# Designing a minibinder against a halobacterial protein

Our target is Halobacterial output domain-containing protein.

Target sequence: MGEDTQASDGHGSDLTTIHFQRAYDWSATPPSIATVTALGTVTGIDPTELAIELETTLYDHVDPDALDGLVRDQKPEQVTVSFTFDRYRILFEGDELTVRSHDR

Starting binder: PSREERMREAYEEAAERVKRKFEELSPEAREALREEVERYVEFLLIASRHYKPSSRAAREAYRRLKKLEKKLERAQ

In silico complex, binder last:
């Protein structure tokens, strides 16, 4: 039996699940692009069809230019970026992108 | 159509042209370039569908794809 309702402050039987974690070369792959491709892997949806299938875009959640600037153009070890996309939590730490979900 | 719609159409058409030129390559050239073509077509289509077309990120994706198109033309 699980708590099918979320645990907003860490209480509950469900743990945050890491669905995806990968290191990147941000000069080769923009962080904004990596976000969409990672979500495609997590959801099983073709990244180019994600906006239609999820009825939302990356831009609805974060400005891709701002994200790329923070993660790629700063000293990556000094900047951590996190935001929510749909039911997922996106985290950039150094050269790593992590996609997690929360049961809520 | 709006300016943004026209830009998205141009992006989508460029992706289509690159896919066609890729399919016209020899089997050896296709295998050598498959990953790069799939990657940059994907980048552009993501940018076209998730970004404002006028954004720096979308224009960068388009620029990379146009550079790839030239590379495919040389490989023919």

Every structure and outcome here comes from computer prediction, with nothing measured at the bench.

## 1. Glutamine at 61

We begin with glutamine in place of Ala61, a residue on the binder's third helix with no lasting target contact. Note the outcome: predicted affinity improves greatly, and this variant becomes the parent, the design we build on and compare against. Gln61 only grazes the target's Pro30 and Ile33, which hardly explains so large a gain.

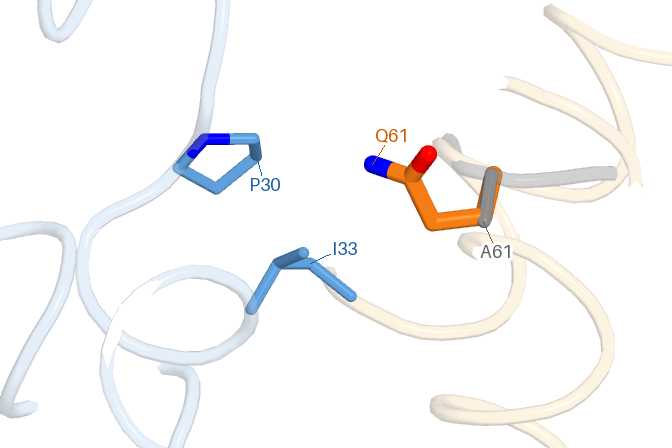
Glutamine in place of Ala61 near target Pro30 and Ile33, with the old side chain gray, the new one orange and target residues blue. The close-ups each come from a single predicted structure, whose polar contacts are dashed; the text follows the consensus of the predictions, so the two can differ.

## 2. Glutamate at 43

On the binder's second helix, take glutamate in place of Phe43, whose ring rests against the target's Thr29, Pro30 and Ile33. Predicted binding after this edit is about the same, so the parent stays. Glu43 touches only Ile33, and the contacts don't tell us why losing the ring costs so little.

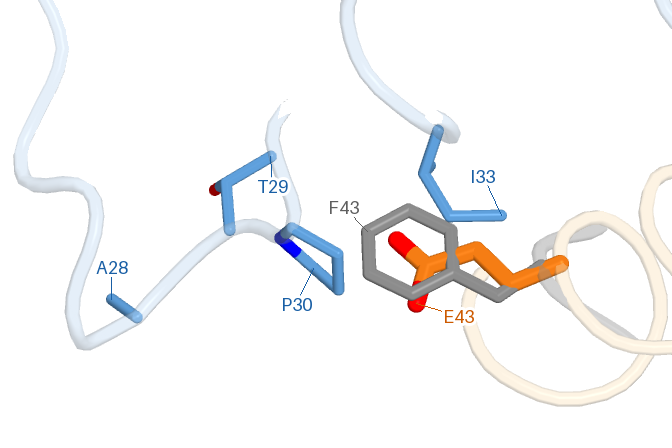
Glutamate in place of Phe43, near target Thr29, Pro30 and Ile33.

## 3. Leucine at 49

Next is leucine in place of Arg49. This second-helix arginine forms a salt bridge with target Glu49 and hydrogen-bonds to the backbone of target Thr48. Checked in silico, the edit looks like a downgrade. Leucine leans on Thr48 but can make neither polar interaction, which probably accounts for the loss.

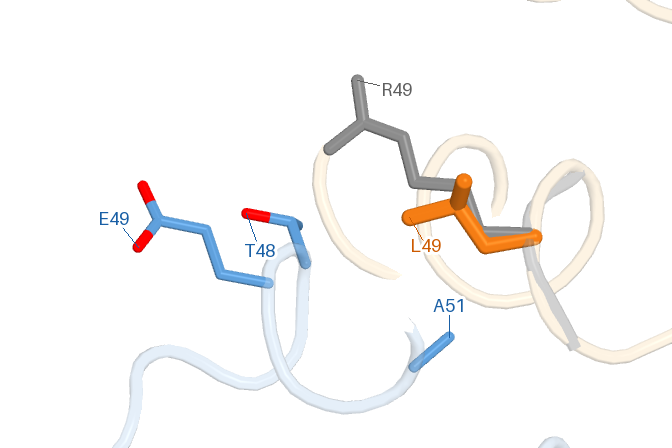
Leucine in place of Arg49, near target Thr48 and Glu49.

## 4. Tryptophan at 51

In the binder's adjoining loop, consider tryptophan in place of Tyr51. The tyrosine touches the target's Ser32 and Pro64, and hydrogen-bonds to Ser32 and the Ile33 backbone. This edit weakens predicted affinity. Tryptophan adds contact with target Val36 and Leu58, but both hydrogen bonds disappear, suggesting that the hydroxyl is worth more than extra bulk.

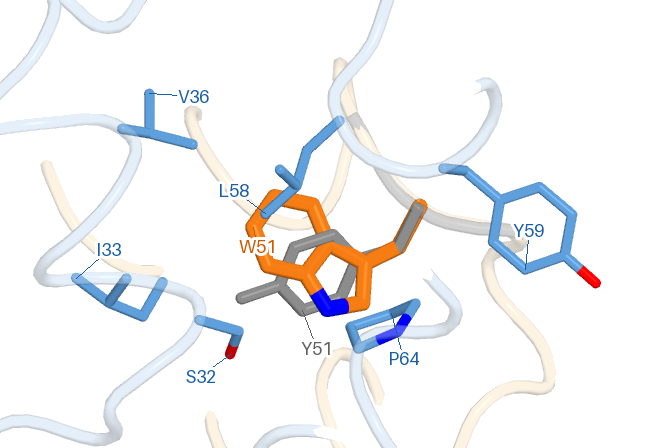
Tryptophan in place of Tyr51, near target Ser32, Ile33, Val36, Leu58 and Pro64.

## 5. Valine at 43

Now take valine in place of Phe43, the ring lying on target Thr29, Pro30 and Ile33. Modelled binding after this edit is weaker. Valine reaches only Ile33, while binder Arg39 loses its hydrogen bond to Thr29 and binder Glu60 its salt bridge with target Arg72. Since glutamate sheds the same ring contacts without evident cost, these indirect losses may matter more.

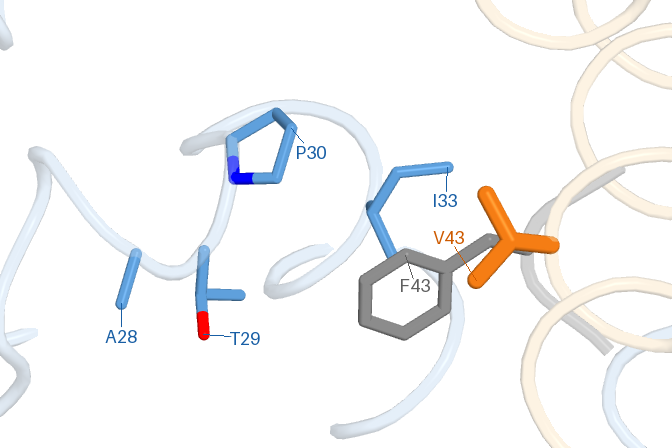
Valine in place of Phe43, near target Thr29, Pro30 and Ile33.

## 6. Phenylalanine at 50

Here is phenylalanine in place of His50, which ends the second helix. The histidine nestles among the target's Val36, Leu50, Ala51 and Leu58, with hydrogen bonds to the Leu58 and Tyr59 backbone. In silico, this looks like a major downgrade. Phenylalanine touches more of the target, including Phe85, but its only hydrogen bond is backbone to backbone with Leu58. The pocket seems to need histidine's particular polar fit.

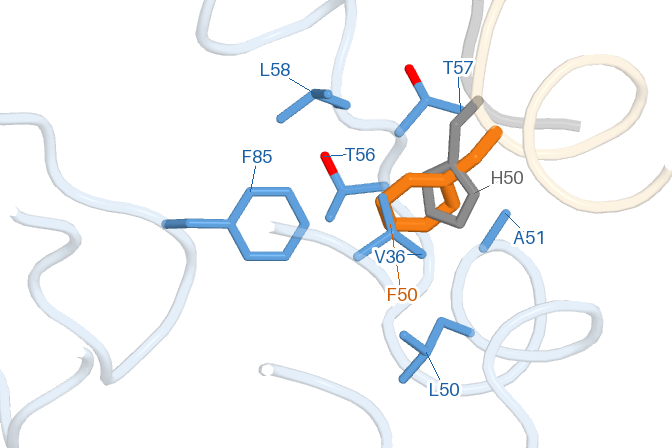
Phenylalanine in place of His50, near target Val36, Leu58 and Phe85.

## 7. Arginine at 57

On the third helix, we have arginine in place of Ala57, whose backbone hydrogen-bonds to target Asp65. Predicted affinity drops sharply. The binder can no longer be placed reliably on the target, so we have no contacts to read. A long side chain may crowd this close backbone approach.

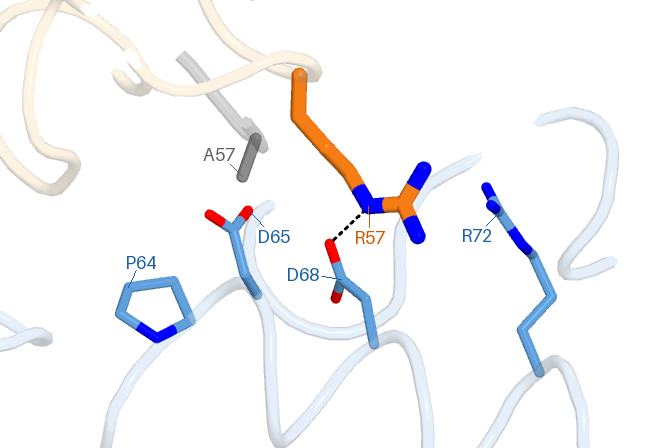
Arginine in place of Ala57, near target Asp65 and Asp68.

## 8. Leucine at 46

What about leucine in place of Ile46? This second-helix residue sits on a hydrophobic patch formed by target Ile33, Val36 and Pro47. Computed binding after the edit is far weaker, and no trustworthy complex emerges. The two side chains share size and hydrophobic character, so the position of the branch probably matters.

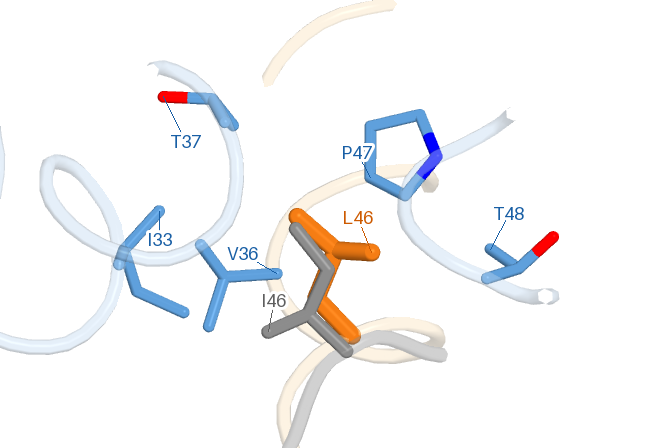
Leucine in place of Ile46, near target Ile33, Val36 and Pro47.

## 9. Lysine at 46

Staying here, take lysine in place of Ile46, again facing target Ile33, Val36 and Pro47. Checked computationally, it looks like a severe downgrade. The bound arrangement is again uncertain. Lysine lacks isoleucine's shape, and bringing a charge onto a nonpolar patch probably adds a penalty.

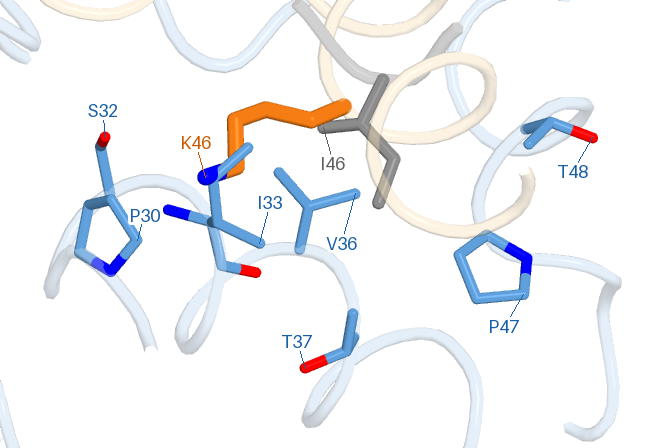
Lysine in place of Ile46, overlaid on the parent's pose near target Ile33, Val36 and Pro47.

## 10. Tyrosine at 39

Earlier on that helix comes tyrosine in place of Arg39, which hydrogen-bonds to the target's Thr29 and Ala28 backbone. Note that predicted affinity weakens. Tyrosine keeps the bond to Thr29 but loses the one to Ala28, perhaps because a rigid ring cannot match arginine's flexible reach and multiple donors.

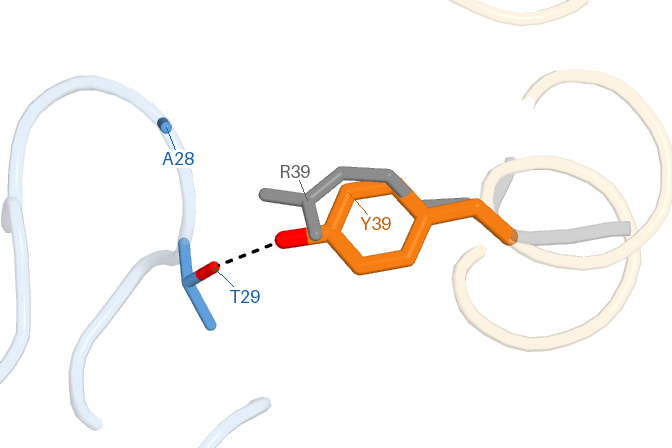
Tyrosine in place of Arg39, near target Ala28 and Thr29.

## 11. Asparagine at 57

Now consider asparagine in place of Ala57, where the binder's backbone meets target Asp65. Binding after this edit is expected to be weaker. Yet asparagine keeps that hydrogen bond, rests against Asp65 and adds a bond to target Asp68. These contacts don't explain the loss, though alongside the arginine variant it suggests a preference for a small residue.

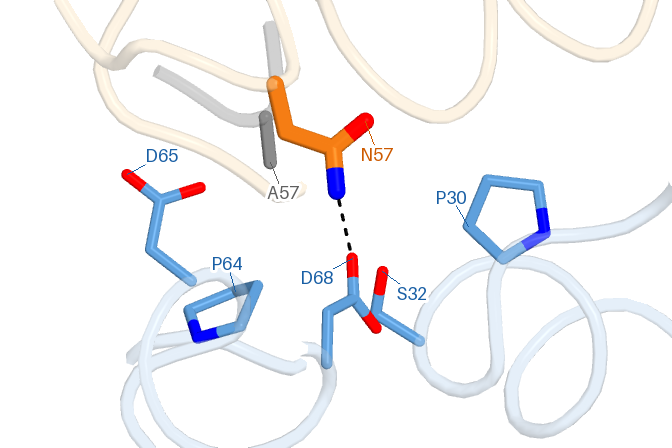
Asparagine in place of Ala57, near target Asp65 and Asp68.

## 12. Methionine at 35

Next comes methionine in place of Glu35, a second-helix residue with no consistent hold on the target. In silico, it looks like an upgrade, and this variant becomes the parent. Methionine finds no regular partner either, so the contacts offer no explanation. Removing a negative charge might ease repulsion from this acidic target.

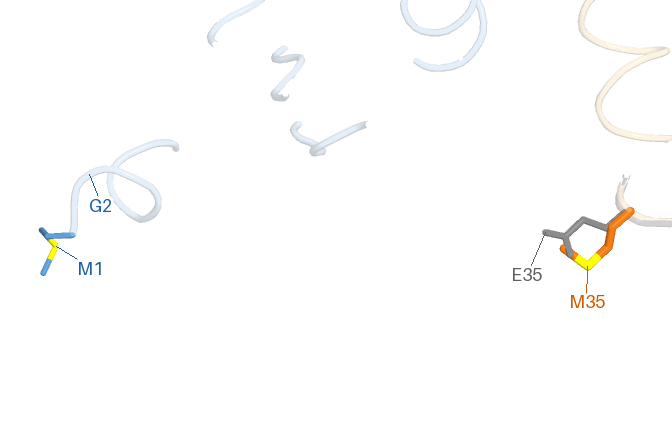
Methionine in place of Glu35, with target Met1 and Gly2.

## 13. Tryptophan at 43

Take tryptophan in place of Phe43, which in this parent touches target Thr29 and Ile33. The edit improves predicted affinity, and we carry it forward. Trp43 covers both residues plus target Pro30, and binder Glu42 now meets target Thr48. The broader ring plausibly fits this surface better, though other things shift too: binder Arg39 and Arg64 lose hydrogen bonds, and binder Glu60 is no longer close to the like-charged target Asp68.

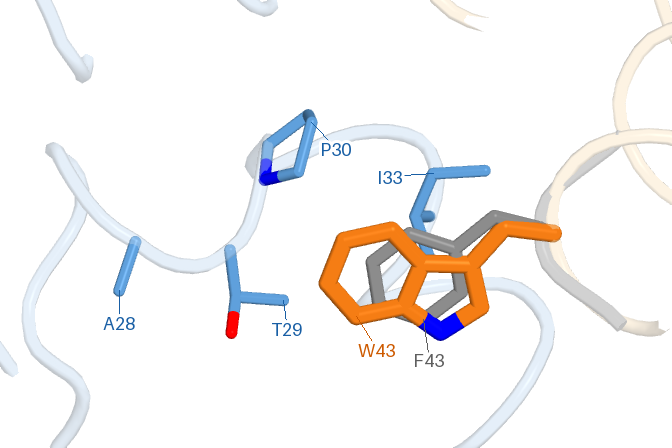
Tryptophan in place of Phe43, near target Thr29, Pro30 and Ile33.

## 14. Glutamate at 43, from tryptophan

Now we have glutamate in place of Trp43, which spans target Thr29, Pro30 and Ile33. Predicted binding afterward is far weaker. Glutamate retains only Ile33, and binder Glu42 lets go of target Thr48. Glutamate roughly ties with phenylalanine in an earlier parent, so this drop probably reflects tryptophan's particular fit. An outcome always depends on what we compare against.

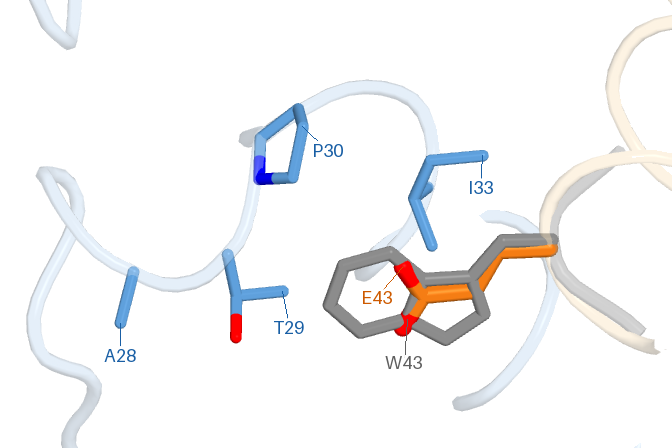
Glutamate in place of Trp43, near target Thr29, Pro30 and Ile33.

## 15. Alanine at 41

Nearby is alanine in place of Val41, which has no persistent target contact. Checked in silico, this looks like a wash, and we keep the parent. Alanine also stays clear of the target, which probably explains the indifference. Binder Glu42 loses touch with target Thr48 here too, so that contact seems minor.

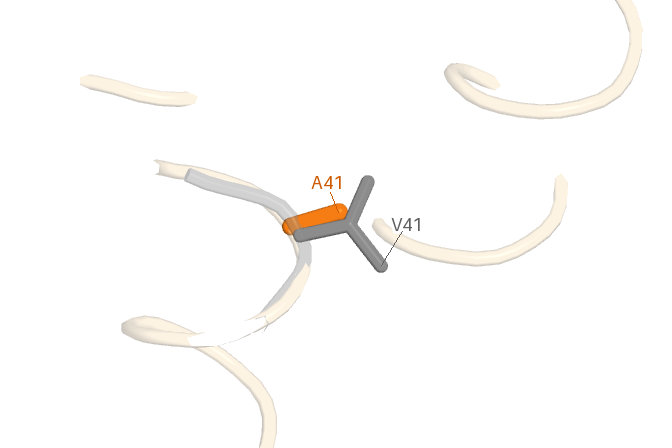
Alanine in place of Val41, with no target residue close enough to draw.

## 16. Tyrosine at 50

Consider tyrosine in place of His50, which sits among target Val36, Leu50, Ala51, Thr57 and Leu58 and hydrogen-bonds to the Leu58 and Tyr59 backbone. This edit greatly weakens predicted affinity. Tyrosine bonds instead to the target backbone at Pro47, Leu50 and Ala51. As with phenylalanine, new contacts apparently cannot replace histidine's bonding pattern.

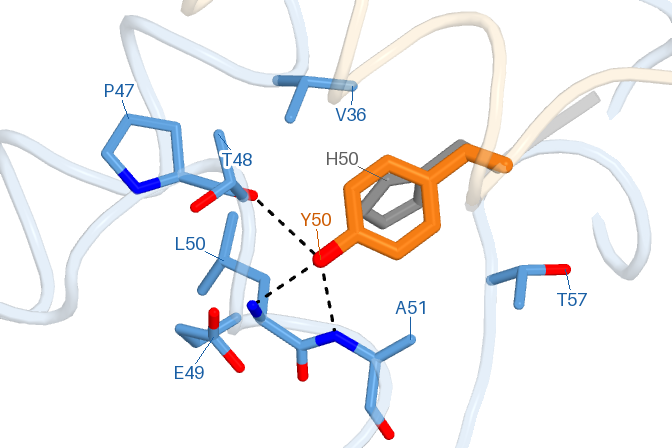
Tyrosine in place of His50, near target Val36, Pro47, Leu50 and Ala51.

## What this target wants

Our best design is variant 13, which carries Met35, Trp43 and Gln61 and is predicted to bind far better than the start.

Its sequence: PSREERMREAYEEAAERVKRKFEELSPEAREALRMEVERYVEWLLIASRHYKPSSRAAREQYRRLKKLEKKLERAQ

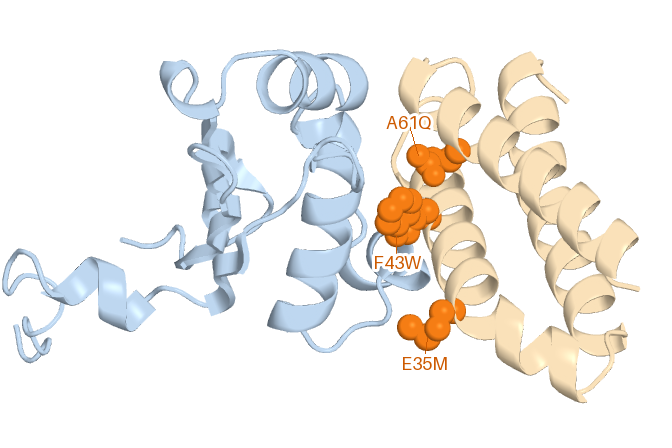
The whole final complex, with the target pale blue, the binder pale orange and side chains that differ from the start as orange spheres.

The predictions favor an interface carried by the binder's second helix and the following loop. For packing, they favor tryptophan at 43 across target Thr29, Pro30 and Ile33, and isoleucine at 46 on target Ile33, Val36 and Pro47. For polar contacts, they favor arginine at 49 against target Glu49, histidine at 50 along the target's Leu58 and Tyr59 backbone, and tyrosine at 51 beside target Ser32. At binder position 39, arginine beats tyrosine, although its contacts fade in the best design.

On the third helix, they favor a small alanine at 57, its backbone bonded to target Asp65, while binder Glu60 pairs with target Arg72. The binder's Met35 and Gln61 are also favored, for reasons the contacts leave open.

They disfavor larger rings at binder positions 50 and 51, leucine or lysine at 46, leucine at 49, longer side chains at 57, and valine or glutamate at 43. In these models, extra contact does not make up for losing a well-placed hydrogen bond at 50 or 51.